# Mutating a nanobody against the PalB MIT domain

The target is the MIT domain of the calpain-like protease PalB from Emericella nidulans.

Target sequence: MSRTSSAPSQKSLISRALKAERDVITASSQSQALDAAIDAAEHYMKALALTSSSKDRNVLDAKCKEWLTRAEKIKGSEDWRSVA

Starting nanobody, numbered sequentially along the chain: EVQLVESGGGVVQPGGSLRLSCAASGFGANILFEYWYRQAAGIERELIASISRSGRTNYVDSVKGRFTISRDNSENTMYLQMNSLRAEDTGLYYCAATFRDPSGRKDFYWGQGTLVTVSS

Modelled complex:
């Protein structure tokens, strides 16, 4: 049963995170790649907040950590494509 | 110029408590999420807690129930209350933020860290 019509579902947030991951791959600049990597992490964090299953939470937590780590590396590297 | 400055670290015995602070400046109203990370020696930083602009929080399982993230918007300061501390909580604690820069793009910043040592 949905919470409200304006709130995204956990499944919708995961879908948005996956799109953001693809946007990192196709980014044409460091700034675009960084923006997309942060988007992915944030969508996973919002999905994690809606998830109660211990197994599903572990998967989403790992995704959050992965994409914040990628964002950190993208920001700190002149050769950002190799770490994206 | 954006800045995040951590404070409140120190030495505490197992079972003790500490409250970390993270003072933010230069971000205006553009912060999207704030985070606490910790880094044990020789290991990459790990995210342990987050708080959204709306106040929604998340924690990793290892700190859930023991650590509480909160924010005081009037002082632009985020906190991490750490209770029931264990030796494995020892490390450098960093605050971080995601934010929109003046061009509207998302960016990421973290502070220099504050050391927490839990030793018997």
């Amino acid at each position: 049963m949905s919470r409200t019509s304006s709130a995204p579902s956990q499944k919708s947030l995961i879908s948005r995170a996956l799109k953001a991951e693809r946007d990192v791959i196709t980014a044409s600049s460091q700034s675009q790649a960084l923006d997309a990597a942060i988007d992915a992490a944030e969508h996973y964090m919002k999905a994690l907040a809606l998830t109660s299953s211990s197994k599903d939470r572990n998967v989403l937590d790992a995704k959050c950590k992965e994409w914040l780590t990628r964002a950190e590396k993208i920001k700190g590297s002149e050769d950002w494509r190799s770490v994206a | 110029e954006v800045q995040l400055v951590e404070s409140g670290g120190g030495v505490v015995q197992p079972g003790g408590s500490l409250r970390l602070s993270c003072a933010a400046s230069g971000f205006g109203a553009n912060i999207l999420f704030e985070y606490w990370y910790r880094q044990a020696a020789g290991i990459e930083r790990e995210l342990i807690a987050s708080i959204s602009r709306s106040g929604r929080t998340n924690y990793v399982d290892s700190v859930k129930g023991r650590f509480t993230i909160s924010r005081d918007n009037s002082e632009n300061t985020m906190y991490l209350q750490m209770n029931s501390l264990r030796a494995e909580d020892t490390g450098l604690y960093y605050c971080a933020a995601t934010f929109r820069d003046p061009s509207g793009r998302k960016d990421f910043y973290w502070g220099q860290g504050t050391l927490v040592t839990v030793s018997s």

Every structure and every effect on binding described here comes from computation, not from an experiment.

Design 1. N58V and Y59D, both in CDR2, leave predicted binding about the same. The nanobody's Asn58 rests against the target's Leu48 and Ala49, while valine touches Met45 and Leu48, apparently an even trade on a nonpolar patch. Position 59 only grazes target Arg57 before and after. The starting nanobody remains the current lead.

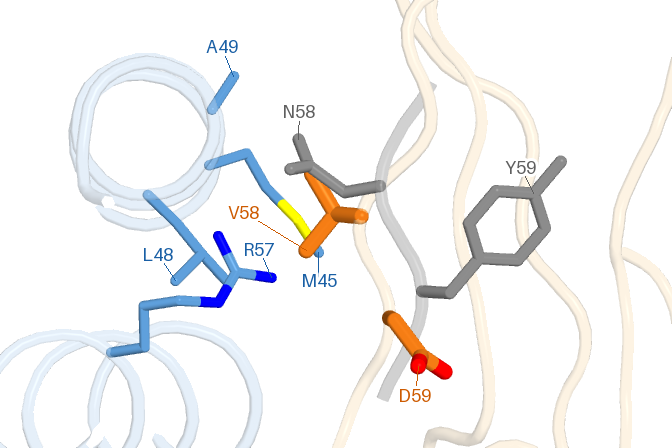
N58V and Y59D, with old side chains in gray, new ones in orange, and target Met45, Leu48, Ala49 and Arg57 in blue. In every panel, a dashed line is a polar contact in that particular model; the discussion ignores those that don't recur across predictions.

Design 2. F33A in CDR1 and Y59E in CDR2 give a comparable predicted binder, and neither is kept. The nanobody's Phe33 spans target Glu42, Met45 and Lys46, whereas alanine reaches only Met45. Glu59 makes no lasting contact. Gains elsewhere, including a hydrogen bond from Asn58 to target Asp61, may offset the missing ring.

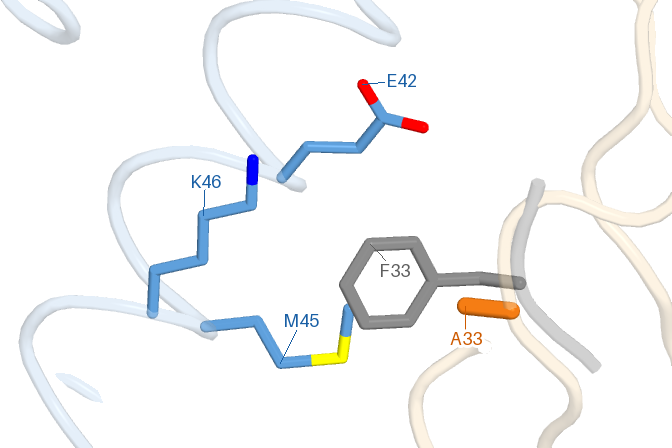
F33A beside target Glu42, Met45 and Lys46.

Design 3. S54E and R56L in CDR2 make a better predicted binder. Leucine keeps arginine's contact with target Ala49, and position 54, previously without a steady partner, now brushes target Lys46. A nonpolar group by alanine and a negative charge near lysine are both plausible benefits, though their effects cannot be separated. This becomes the current lead.

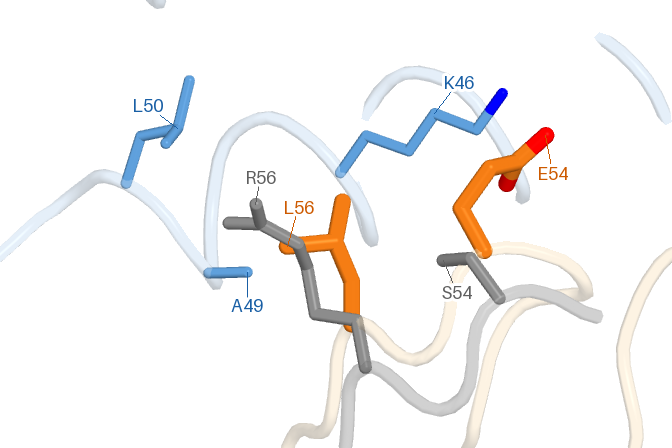
S54E and R56L near target Lys46, Ala49 and Leu50.

Design 4. With F33L in CDR1 and R105L in CDR3, predicted binding is essentially unchanged. Leu33 holds target Met45 but gives up Glu42 and Lys46. Position 105 exchanges a hydrogen bond to target Ser31 for packing against Asp35. The pair is tolerated but not carried forward.

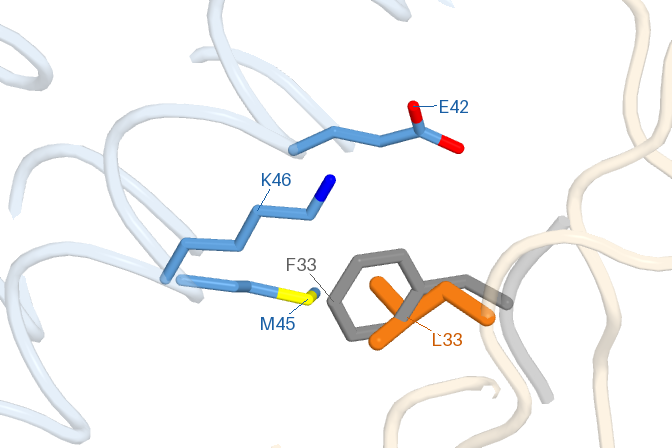
F33L with target Glu42, Met45 and Lys46.

Design 5. Combining F33A with T98I in CDR3 produces a far poorer predicted binder. The nanobody's Thr98 touches target Ile38 and hydrogen-bonds to Glu42. Isoleucine touches both but has no hydroxyl for the bond, and Ala33 again reaches only target Met45. Design 2 loses the same ring and bond without penalty, so a bulkier nonpolar group against the glutamate may add to the cost.

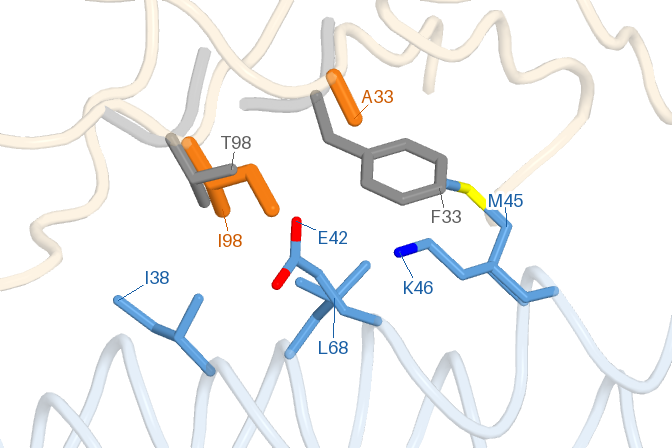
T98I and F33A among target Ile38, Glu42, Met45, Lys46 and Leu68.

Design 6. F33A with T57I in CDR2 is probably a poorer predicted binder. Ala33 gives up target Glu42 and Lys46, and the nanobody's Ile57 loses threonine's faint touch on target Ala49. Hydrogen bonds from Asn58 to the target's Met45 backbone and from Thr98 to its Glu42 also disappear, which may contribute.

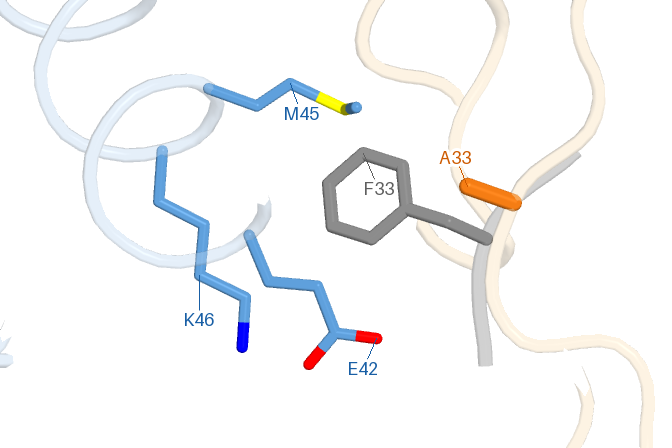
F33A facing target Glu42, Met45 and Lys46.

Design 7. N58R in CDR2 and D107F in CDR3 yield a much poorer predicted binder. In the current lead, Asn58 hydrogen-bonds to the target backbone at Met45 and Ala49, and Asp107 forms a salt bridge with target Lys75. The mutant cannot be placed reliably, so its contacts are unknown, although phenylalanine cannot supply that salt bridge.

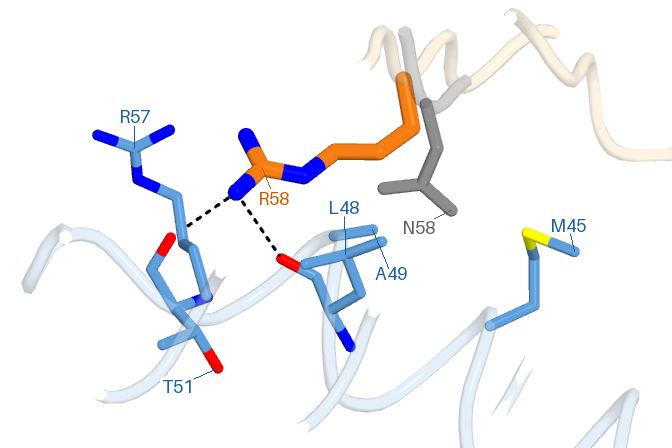
N58R with target Met45, Leu48, Ala49 and Arg57.

Design 8. L32S alone, in CDR1, gives a better predicted binder. Leucine only skims target Glu42, while serine hydrogen-bonds to it, and the nanobody's Phe108 gains contact with target Glu72. A small hydroxyl likely suits the charged carboxylate better than a hydrocarbon does. L32S joins S54E and R56L in the current lead.

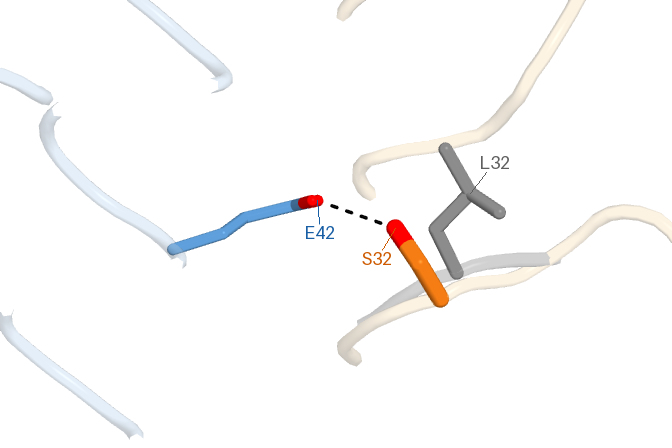
L32S next to target Glu42.

Design 9. L56W in CDR2 and T98R in CDR3 make a far poorer predicted binder. They replace the leucine lying against target Ala49 and the threonine that engages target Ile38 and Glu42. Both new side chains are much larger and may not fit, but the modelled complex is too uncertain to show where they go.

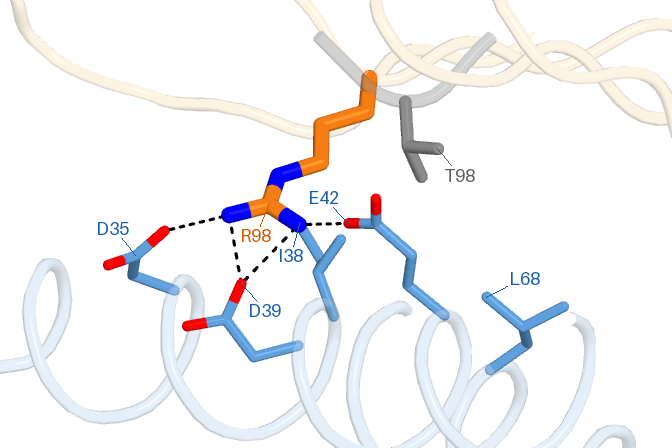
T98R with target Asp35, Ile38, Asp39 and Glu42.

Design 10. F33I in CDR1 plus R105S in CDR3 is a much poorer predicted binder. Local contacts do little to explain this: Ile33 touches the same target residues as phenylalanine, and Ser105 hydrogen-bonds to target Ser31, which arginine rests against. The cost may lie elsewhere, as nanobody Tyr35 leaves target Met45 and framework Arg45 loses its salt bridge to target Glu72.

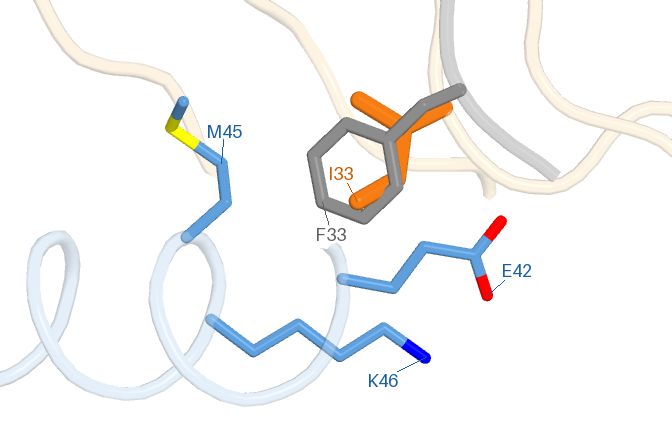
F33I alongside target Glu42, Met45 and Lys46.

Design 11. N58Y in CDR2 and R105H in CDR3 result in a poorer predicted binder. Tyrosine spreads over target Met45, Leu48, Ala49 and Arg57 but lacks asparagine's bond to the Met45 backbone. Histidine hydrogen-bonds to target Ser31 and Asp35, where arginine simply touches Ser31. Meanwhile, framework Arg45 moves from target Glu72 to Lys65, suggesting that the added contacts come with a less favorable overall fit.

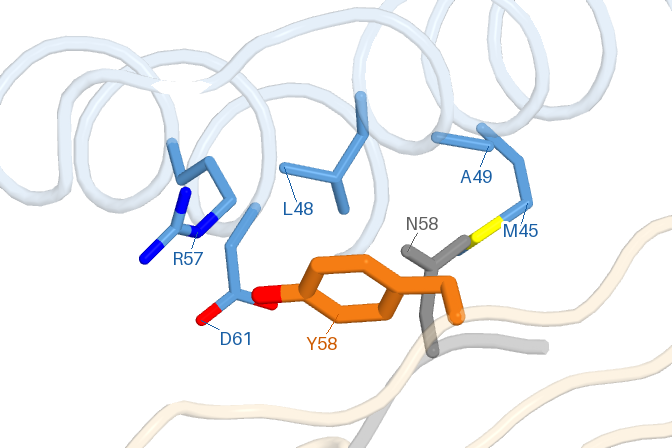
N58Y among target Met45, Leu48, Ala49, Arg57 and Asp61.

Design 12. Pairing F33A with R105K gives a far poorer predicted binder. Ala33 retains only target Met45, and Lys105 keeps the positive charge but trades arginine's packing on target Ser31 for glancing contact with Ser31 and Asp35. Thinner contact in both loops may be responsible, and new framework contacts evidently do not compensate.

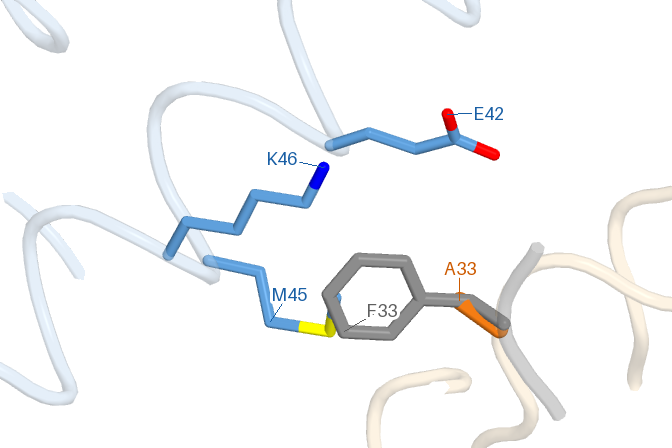
F33A near target Glu42, Met45 and Lys46.

Design 13. N30T in CDR1 and F108L in CDR3 produce a better predicted binder. Position 30 has no stable target contact in either form. Phe108 lies against target Leu68 and Glu72, while leucine sits against Ala71 and Glu72 and preserves the backbone hydrogen bond to Lys75. Leucine may fit this helix more comfortably, though an indirect effect of Thr30 is possible. Both mutations enter the current lead.

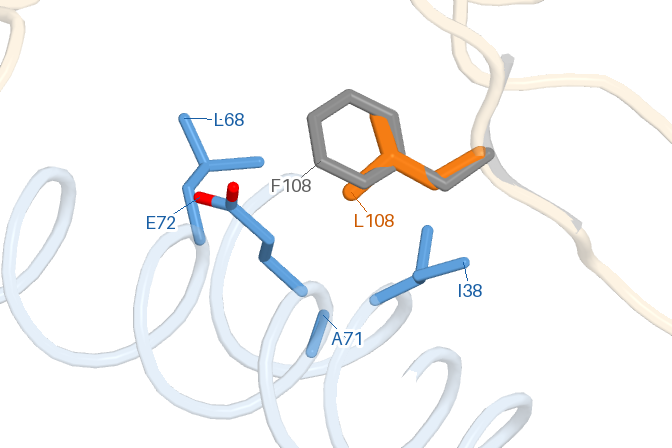
F108L with target Ile38, Leu68, Ala71 and Glu72.

Design 14. N58R in CDR2 with K106W in CDR3 is a much poorer predicted binder. The nanobody's Lys106 forms salt bridges with target Asp39 and Glu42. Tryptophan covers that acidic patch and hydrogen-bonds to Asp39, but carries no charge. Arg58 loses asparagine's bond to the target backbone and approaches the positive target Arg57. Both mutations plausibly worsen the charge match.

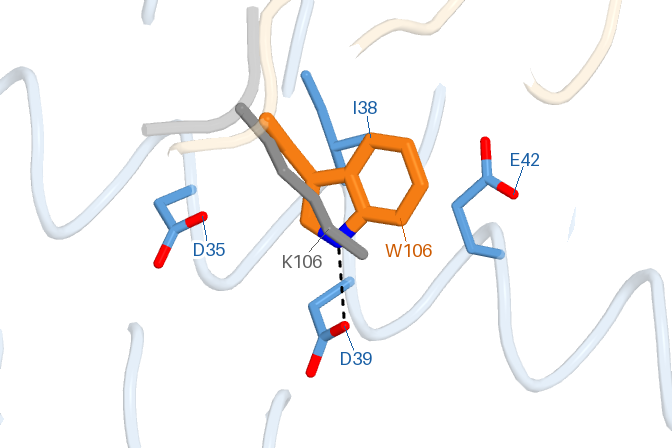
K106W beside target Asp35, Ile38, Asp39 and Glu42.

Design 15. R105Y alone, in CDR3, is neither a better nor a poorer predicted binder. Arginine's hydrogen bond to target Ser31 gives way to ring contacts with Ser31, Gln32 and Asp35. A positive charge therefore seems dispensable at this position. The current lead keeps Arg105.

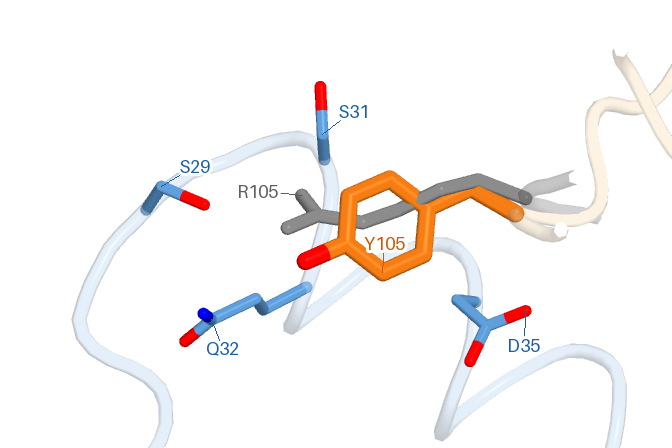
R105Y near target Ser29, Ser31, Gln32 and Asp35.

Design 16. Y35V in CDR1 and T98F in CDR3 make a poorer predicted binder. The nanobody's Tyr35 bridges target Met45 and Leu68, whereas valine hardly reaches Met45. Phe98 keeps target Ile38 and picks up Leu68, but the hydrogen bonds from positions 98 and 32 to target Glu42 are both lost. The new nonpolar contacts appear not to repay these losses.

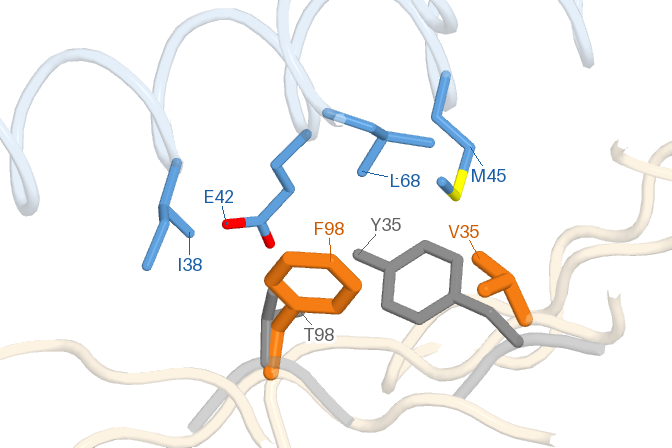
T98F and Y35V among target Ile38, Glu42, Met45 and Leu68.

Design 17. F33T in CDR1 and D107Y in CDR3 give a far poorer predicted binder. Thr33 keeps target Glu42 and Met45 but not Lys46. Tyr107 forfeits aspartate's salt bridge to target Lys75 and only grazes Ile38. Framework Arg45 also parts from target Glu72, so lost charge pairing is a likely contributor.

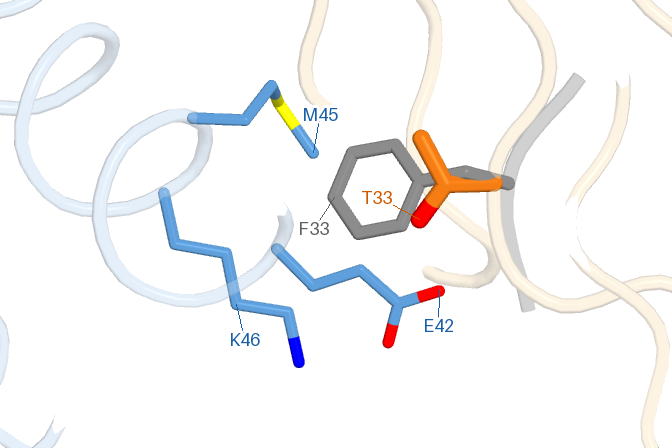
F33T facing target Glu42, Met45 and Lys46.

The best overall is design 13, which carries N30T, L32S, S54E, R56L and F108L. It is a far better predicted binder than the starting nanobody, and its interface is modelled with confidence.

Final sequence: EVQLVESGGGVVQPGGSLRLSCAASGFGATISFEYWYRQAAGIERELIASISREGLTNYVDSVKGRFTISRDNSENTMYLQMNSLRAEDTGLYYCAATFRDPSGRKDLYWGQGTLVTVSS

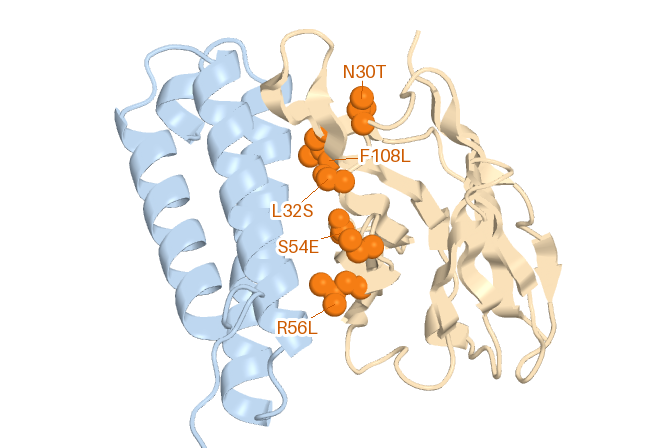
The final complex, with the target in pale blue, the nanobody in pale orange and the mutated side chains as orange spheres.

Against this target, the predictions favor small hydrogen-bond donors and matched charges around a nonpolar center. Nanobody Ser32 and Thr98 offer hydroxyls to target Glu42, and Lys106 pairs with target Asp39 and Glu42. Nanobody Asp107 and Arg45 meet target Lys75 and Glu72, respectively. For packing, the models favor Phe33 and Tyr35 over target Met45, Leu56 on target Ala49, and Leu108 by target Ala71 and Glu72, with a compact residue such as asparagine at position 58.

The predictions argue against larger side chains at nanobody position 98, arginine or tyrosine at 58, and aromatic replacements for the charges at 106 and 107. Replacing Phe33 is sometimes tolerated but more often accompanies a loss, while position 105 accepts tyrosine or leucine. These cautions all come from paired mutations, so they are less certain for any single position than the predicted gain from serine at 32.